Q: The target is a bacterial exonuclease domain-containing protein: MYLIIDLEATCWQYPKEEKEIIEMGAVLIDRNYKILGEYQSFVRPVKNPILSKFCKDLTSITQEEIDNAEIFPVVFEKFINWVIQTAKCKIEEITFCSWGYYDKEQLIKDCQLHNIKYPFVTHRSLKHEFAKKRRIKPVGLKKACEICGIKFEGTHHRALDDARNIVKIFIKEKWK
The starting design is a 72-residue minibinder: SKKERLLMDAFRDLYQDFKEYMRQNGQGAALGSMTPDQVYDALEKYAFEQVNGYQYFDKDMDLDQLKELQKQ

A model of the two together, with the target as the first chain:
């Protein structure tokens, strides 16, 4: 089972504050590349609840969407329950995939902030695996789509839309 | 586009901070001798380990954008 996760977090043009997750997007796929489910949720940050202009411009996420969202512990518990029920397996059997290492490090940081044990055993950076396979330096998601001849669809820097495009690359490259 | 310009401005700032970091750590001359590929690897490490800017670097930065920043 592959769980492709993309996260959006609070951010600034000049990195100066602890980042917190504000959107989670995921696509669960099986070994035959069947999409078993998709997930999206906003998350309300607690340390820096007011989004910067840079963050809003980059992600197109509004302050209202964040203000109406549940906090990370509530959202993450619901997310893990959704994964287990959809995959019908233990969380330890899930391969967490993302475009780069940021999403893993951010998830660990948010778990630490809220005294939650990070539950995944296996993580793969598809960004670095793509670069190794193609013998190039790592590239961003939009560039990787161009290299593969895949039309990028949806809004870049939105969690589920980004996750869906990562899945297109995963399937096109016949990743195992 | 607006998002592309926003990202290039942020990458420019990150790159300037990276250069100052290298200089402060006695690696300014070494930086001047690096190939673009070597600079990319060092910048990625800096963005991941030293600053909280890794989110947009990880998703969007590539070697062509780095080469453009180096011309400035």
């Amino acid at each position: 089972m592959y769980l492709i996760i993309d996260l959006e977090a609070t951010c600034w043009q000049y990195p100066k504050e602890e980042k917190e997750i504000i959107e989670m997007g995921a696509v669960l796929i099986d070994r035959n590349y069947k999409i078993l489910g998709e997930y999206q949720s906003f998350v309300r940050p607690v340390k820096n609840p007011i989004l910067s202009k840079f963050c809003k411009d980059l992600t197109s996420i509004t302050q209202e969407e964040i203000d109406n969202a549940e906090i990370f512990p509530v959202v993450f518990e619901k997310f893990i329950n959704w994964v287990i029920q959809t995959a019908k397996c233990k969380i330890e059997e899930i391969t967490f995939c993302s475009w780069g290492y940021y999403d893993k490090e951010q998830l660990i940081k948010d778990c630490q902030l809220h005294n939650i044990k990070y539950p995944f055993v296996t993580h793969r950076s598809l960004k670095h695996e793509f670069a190794k396979k193609r013998r190039i330096k790592p590239v961003g998601l939009k560039k990787a789509c161009e290299i593969c001849g895949i039309k990028f669809e949806g809004t870049h820097h939105r969690a589920l839309d980004d996750a869906r495009n990562i899945v297109k690359i995963f399937i096109k490259e016949k990743w195992k | 586009s607006k998002k592309e310009r926003l990202l290039m401005d942020a990458f420019r700032d990150l790159y300037q901070d990276f250069k100052e970091y290298m200089r402060q750590n006695g690696q300014g001359a070494a930086l001047g001798s690096m190939t673009p590929d070597q600079v990319y690897d060092a910048l990625e490490k800096y963005a991941f380990e030293q600053v909280n800017g890794y989110q947009y670097f990880d998703k969007d930065m590539d070697l062509d954008q780095l080469k453009e920043l180096q011309k400035q």
How does it sit?

A: Structures and binding outcomes here are all computed, not measured. The binder's first helix lies against target Phe54 and Leu58, and its third meets target His128, Lys137 and Pro138. From its fourth, Asp58 pairs with target Lys127, while Lys59 reaches an acidic cluster of target Asp6, Glu8 and Asp162.

Q: Is predicted binding preserved, improved or reduced by mutating binder Phe57 to Tyr?

A: Greatly reduced. Phe57 only grazes target Lys127, yet the mutant has no reliable placement. The added hydroxyl may lack room or a partner, but the contacts don't explain the loss.

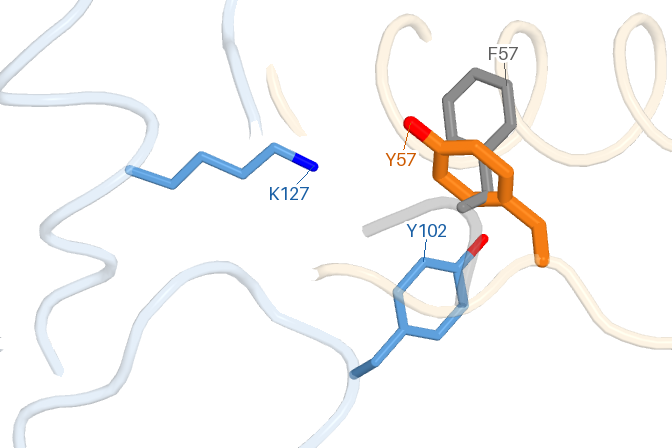
Phe57 to Tyr near target Tyr102 and Lys127, with the old side chain gray, the new one orange and target residues blue. Here and below, any dashes link polar atoms that lie close in one sampled model; some don't hold up in repeat predictions, and the text doesn't count them.

Q: Would the binder be expected to bind better or worse after Phe48 to Tyr?

A: Neither, it should be similar. Phe48 brushes target Tyr101, whereas tyrosine rests against Tyr101 and Tyr102 and hydrogen-bonds to the latter through backbone. The extra contact brings no clear benefit.

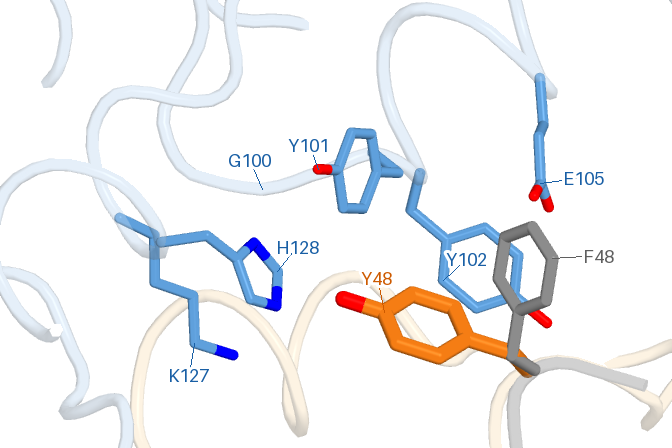
Phe48 to Tyr near target Tyr101, Tyr102 and His128.

Q: Is a mutant with Ala10 to Ser and Asp37 to Asn likely to gain or lose affinity?

A: Likely neither; predicted affinity holds. Ser10 still touches target Phe54, and Asn37 still touches target Lys137. Both keep roughly the old size, which may matter more here than polarity or charge.

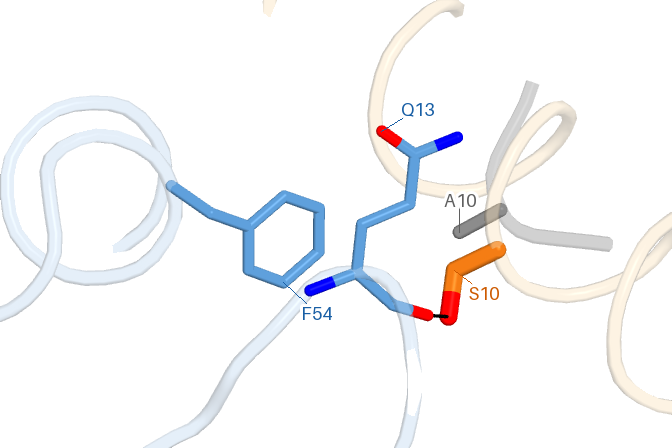
Ala10 to Ser near target Gln13 and Phe54.

Q: What do Asp13 to Phe and Gln55 to Glu do to predicted binding?

A: It is preserved. Phe13 gives up a hydrogen bond to target Gln13 and lies against target Tyr14 and Pro15. Glu55 loses the hydrogen bond to target Lys19 and brings negative charge near target Glu8. A gain and a penalty may cancel.

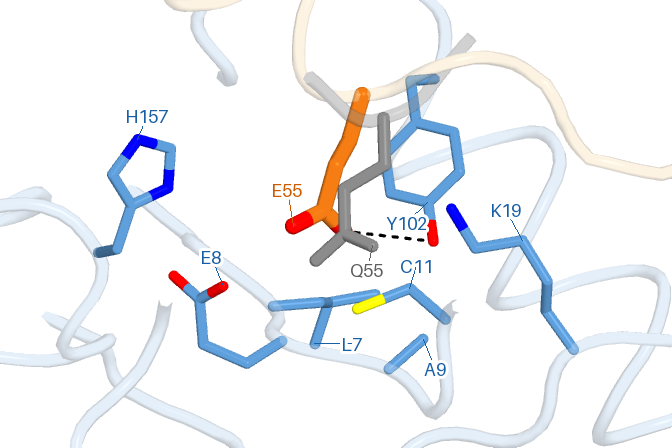
Gln55 to Glu near target Glu8, Lys19 and Tyr102.

Q: Should it bind better or worse after Lys2 to Thr?

A: About the same, by prediction. Threonine removes a positive charge close to target Lys53 but makes no lasting contact, so that repulsion seems minor.

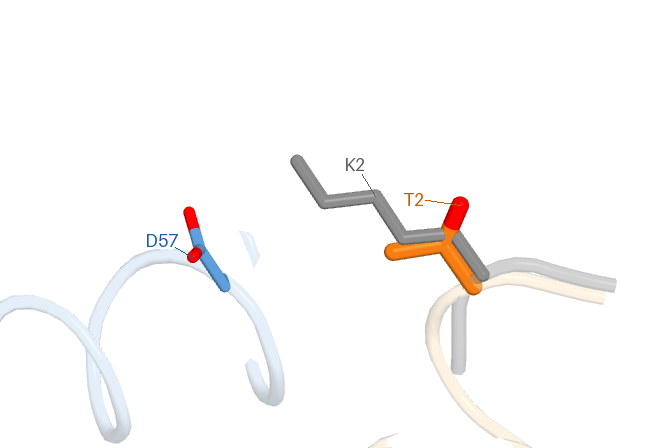
Lys2 to Thr near target Asp57.

Q: Assess the likely affinity with Tyr40 to Gln and Gln55 to Asn.

A: It is predicted to fall. In the parent, Tyr40 leans on target Pro138 and hydrogen-bonds to its backbone, while Gln55 reaches target Lys19 and Tyr102. The mutant's placement is uncertain; either the lost ring or the shorter amide could be responsible.

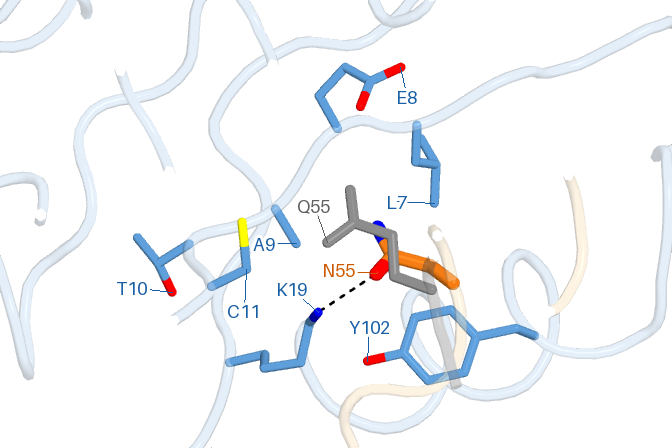
Gln55 to Asn near target Glu8, Lys19 and Tyr102.

Q: Is modelled binding preserved, improved or reduced following Phe48 to His and Gln55 to Leu?

A: Reduced, with no dependable binding arrangement. Histidine puts a smaller, polar ring by target Tyr101, and leucine cannot hydrogen-bond to target Lys19. Their effects can't be separated.

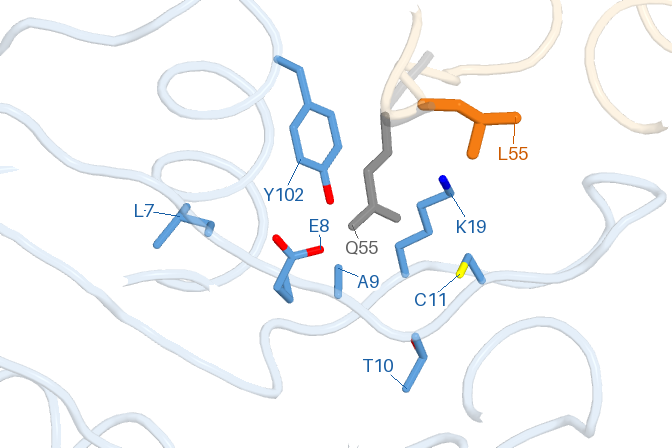
Gln55 to Leu, laid onto the parent's pose, near target Glu8, Lys19 and Tyr102.

Q: Would it bind better or worse with Asp13 to Phe and Phe48 to Tyr together?

A: Better, the predictions say, and this becomes the parent. Phe13 covers target Tyr14 and Pro15, Tyr48 meets target Tyr101 and His128, and binder Met61 gains a backbone hydrogen bond with target Gly140. Tyr48 alone changed little and Phe13 is untested alone, so the gain belongs to the pair, plausibly through ring-to-ring contact.

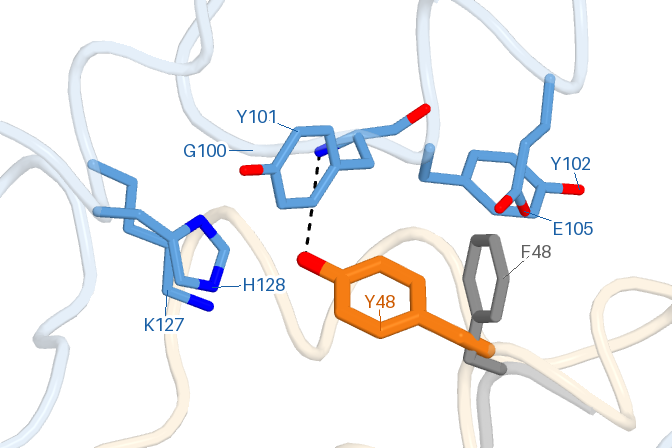
Phe48 to Tyr near target Tyr101, Tyr102 and His128.

Q: Is Tyr54 to Gly likely to gain or lose affinity?

A: A gain is predicted, and the mutation is carried forward. Tyr54 rests on target Pro15 in the parent, while glycine just skims target Tyr102. Binder Asp58 gains contact with target Lys127, though Lys59 loses a hydrogen bond to target Leu7. Removing bulk may let the helix settle, but the contacts give no clear explanation.

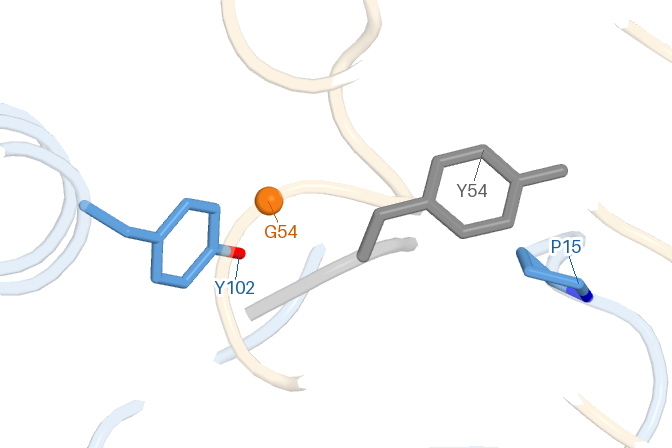
Tyr54 to Gly near target Pro15 and Tyr102.

Q: How does predicted binding respond to Tyr40 to Ile?

A: It is sharply reduced. Tyr40 lies along target Lys137 and Pro138 and hydrogen-bonds to the proline's backbone; the mutant cannot be placed reliably. Isoleucine lacks both ring and hydroxyl, and since the Gln40 mutant also suffered, this loop probably wants tyrosine's shape and reach.

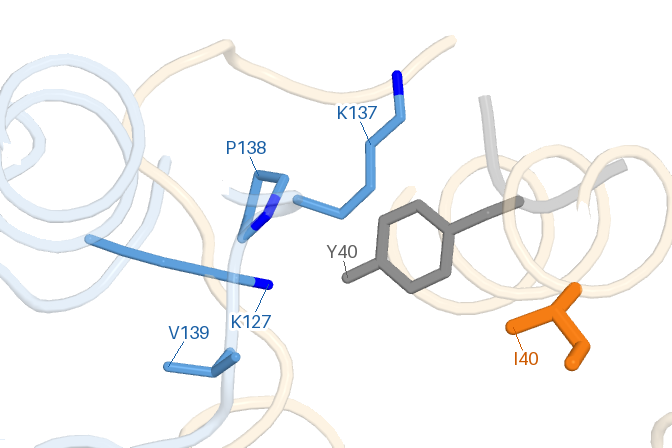
Tyr40 to Ile, laid onto the parent's pose, near target Lys137 and Pro138.

Q: Better or worse after Lys2 to Arg?

A: Expected binding is similar, so the parent stays. Lys2 now forms a salt bridge with target Asp57, and arginine keeps both that and the proximity to target Lys53. With threonine also tolerated earlier, this position looks permissive.

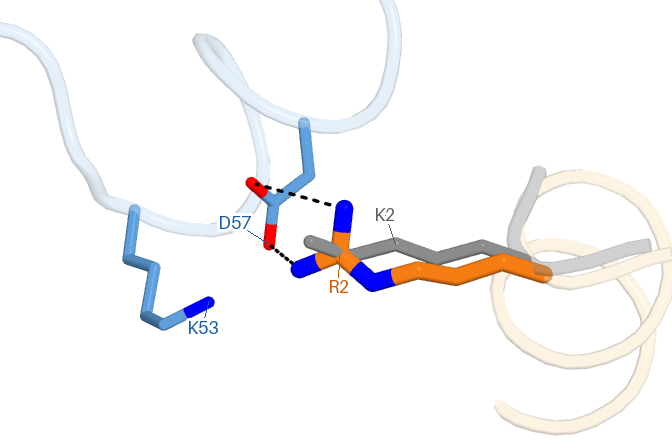
Lys2 to Arg near target Lys53 and Asp57.

Q: Assess the mutant with Tyr56 to Phe and Met61 to Phe.

A: Likely to gain affinity in the model, making it the new parent. Phe56 loses contact with target Cys11 but stays against target Phe54 and Leu58, a greasy patch that may need no hydroxyl. Phe61 trades the backbone hydrogen bond for light contact with target Pro138, Val139 and Gly140. Neither can be credited alone.

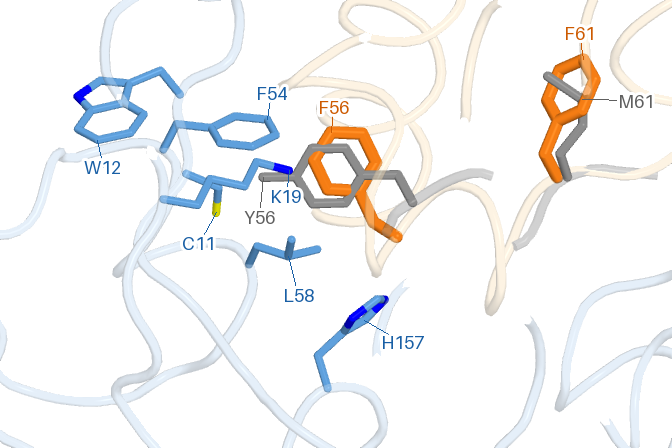
Tyr56 to Phe and Met61 to Phe, with target Cys11, Phe54 and Leu58 among the residues drawn.

Q: Is predicted binding preserved, improved or reduced by Asn52 to His and Lys59 to His?

A: Strongly reduced. Binder residue 52 shifts from target Pro15 to Lys19. His59 hydrogen-bonds to target Asp6 and touches Trp99, but lysine's salt bridges to the acidic cluster vanish. A shorter, mostly neutral side chain there is the likelier cause, though it isn't isolated.

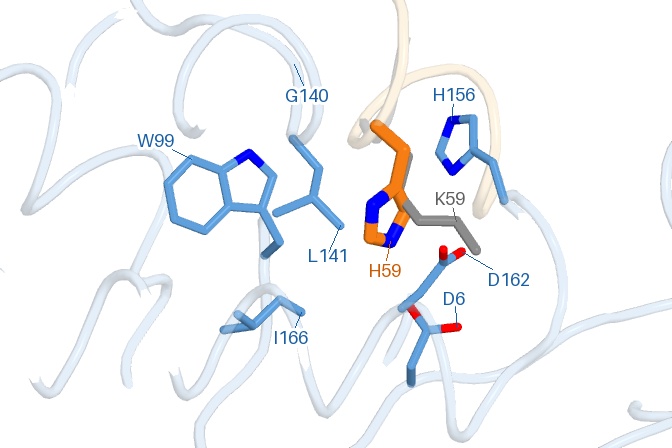
Lys59 to His near target Asp6, Trp99, His156 and Asp162.

Q: Would it bind better or worse after Phe11 to Trp and Gly53 to Phe?

A: Worse, going by the prediction. Neither residue at binder position 11 has a steady target contact. Gly53 lightly touches target Lys19, whereas Phe53 takes over target Pro15 from binder Asn52. Either enlargement could cause crowding.

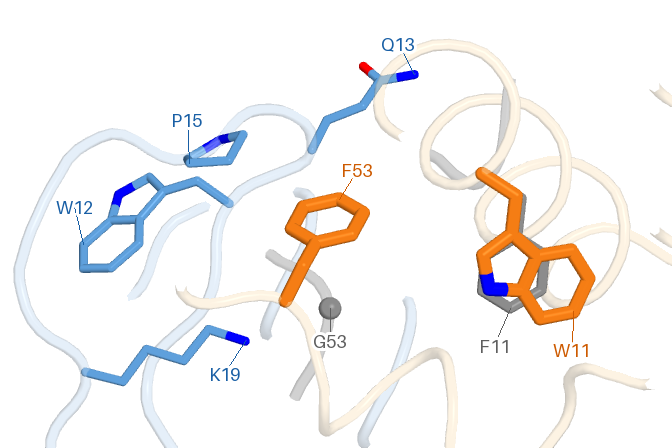
Gly53 to Phe and Phe11 to Trp, with target Trp12, Gln13, Pro15 and Lys19.

Q: Is Asp64 to Arg likely to gain or lose affinity?

A: A large loss is predicted. Asp64 forms a salt bridge with target Lys143, while arginine finds no stable partner, and binder Lys2 loses its bridge to target Asp57. Reversing the charge probably turns attraction into repulsion and unsettles the wider fit.

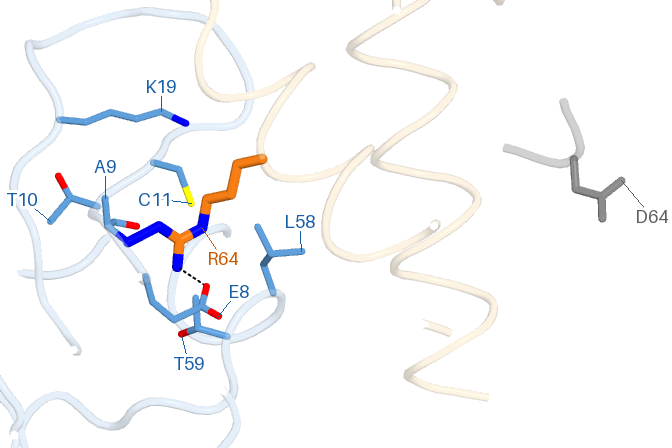
Asp64 to Arg, with the parent laid onto the mutant's pose, near target Glu8, Lys19 and Leu58.

Q: What happens to modelled binding with Phe11 to Trp and Pro36 to Ala?

A: It is reduced. Neither position holds a target contact before or after, and binder Gln55 even gains a hydrogen bond to target Lys19, so the contacts don't explain it. Both Trp11 mutants fare worse, hinting at disturbed packing within the binder, though tryptophan is never tested alone.

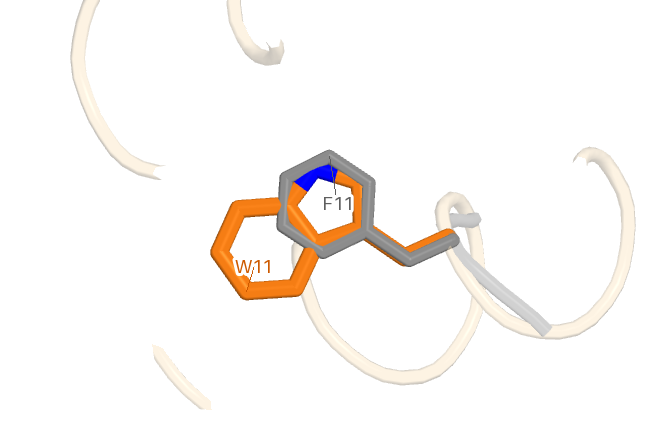
Phe11 to Trp, with no target residue close enough to draw.

Q: Which design is best overall?

A: The one combining Asp13 to Phe, Phe48 to Tyr, Tyr54 to Gly, Tyr56 to Phe and Met61 to Phe. It is predicted to bind far better than the start, with a confidently modelled interface.
Its sequence: SKKERLLMDAFRFLYQDFKEYMRQNGQGAALGSMTPDQVYDALEKYAYEQVNGGQFFDKDFDLDQLKELQKQ

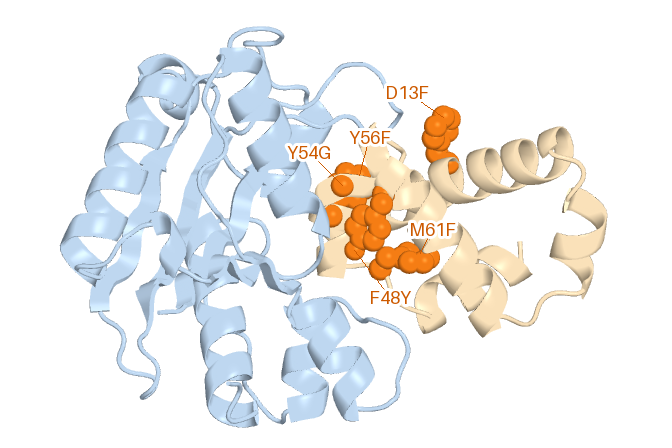
The final complex, with the target pale blue, the binder pale orange and side chains differing from the start as orange spheres.

Q: What does this target want from a binder?

A: The predictions favor complementary charges: binder Lys59 in the target's acidic cluster and Asp64 beside target Lys143, with Asp58 at target Lys127 a persistent but untested contact. They favor aromatic rings too, especially Tyr40 on target Pro138 and Phe57 near target Lys127. Phe13 on target Tyr14 and Pro15 helps together with Tyr48 by target Tyr101, as does Phe56 on target Phe54 and Leu58 together with Phe61. Glycine is preferred to tyrosine at binder position 54, while positions 2, 10 and 37 tolerate the changes tried.

They argue against a hydroxyl on the binder's ring at 57, isoleucine at 40 and a positive charge at 64. On evidence from paired mutations only, they also disfavor histidine at 59, extra bulk at 11 or 53, and asparagine or leucine at 55.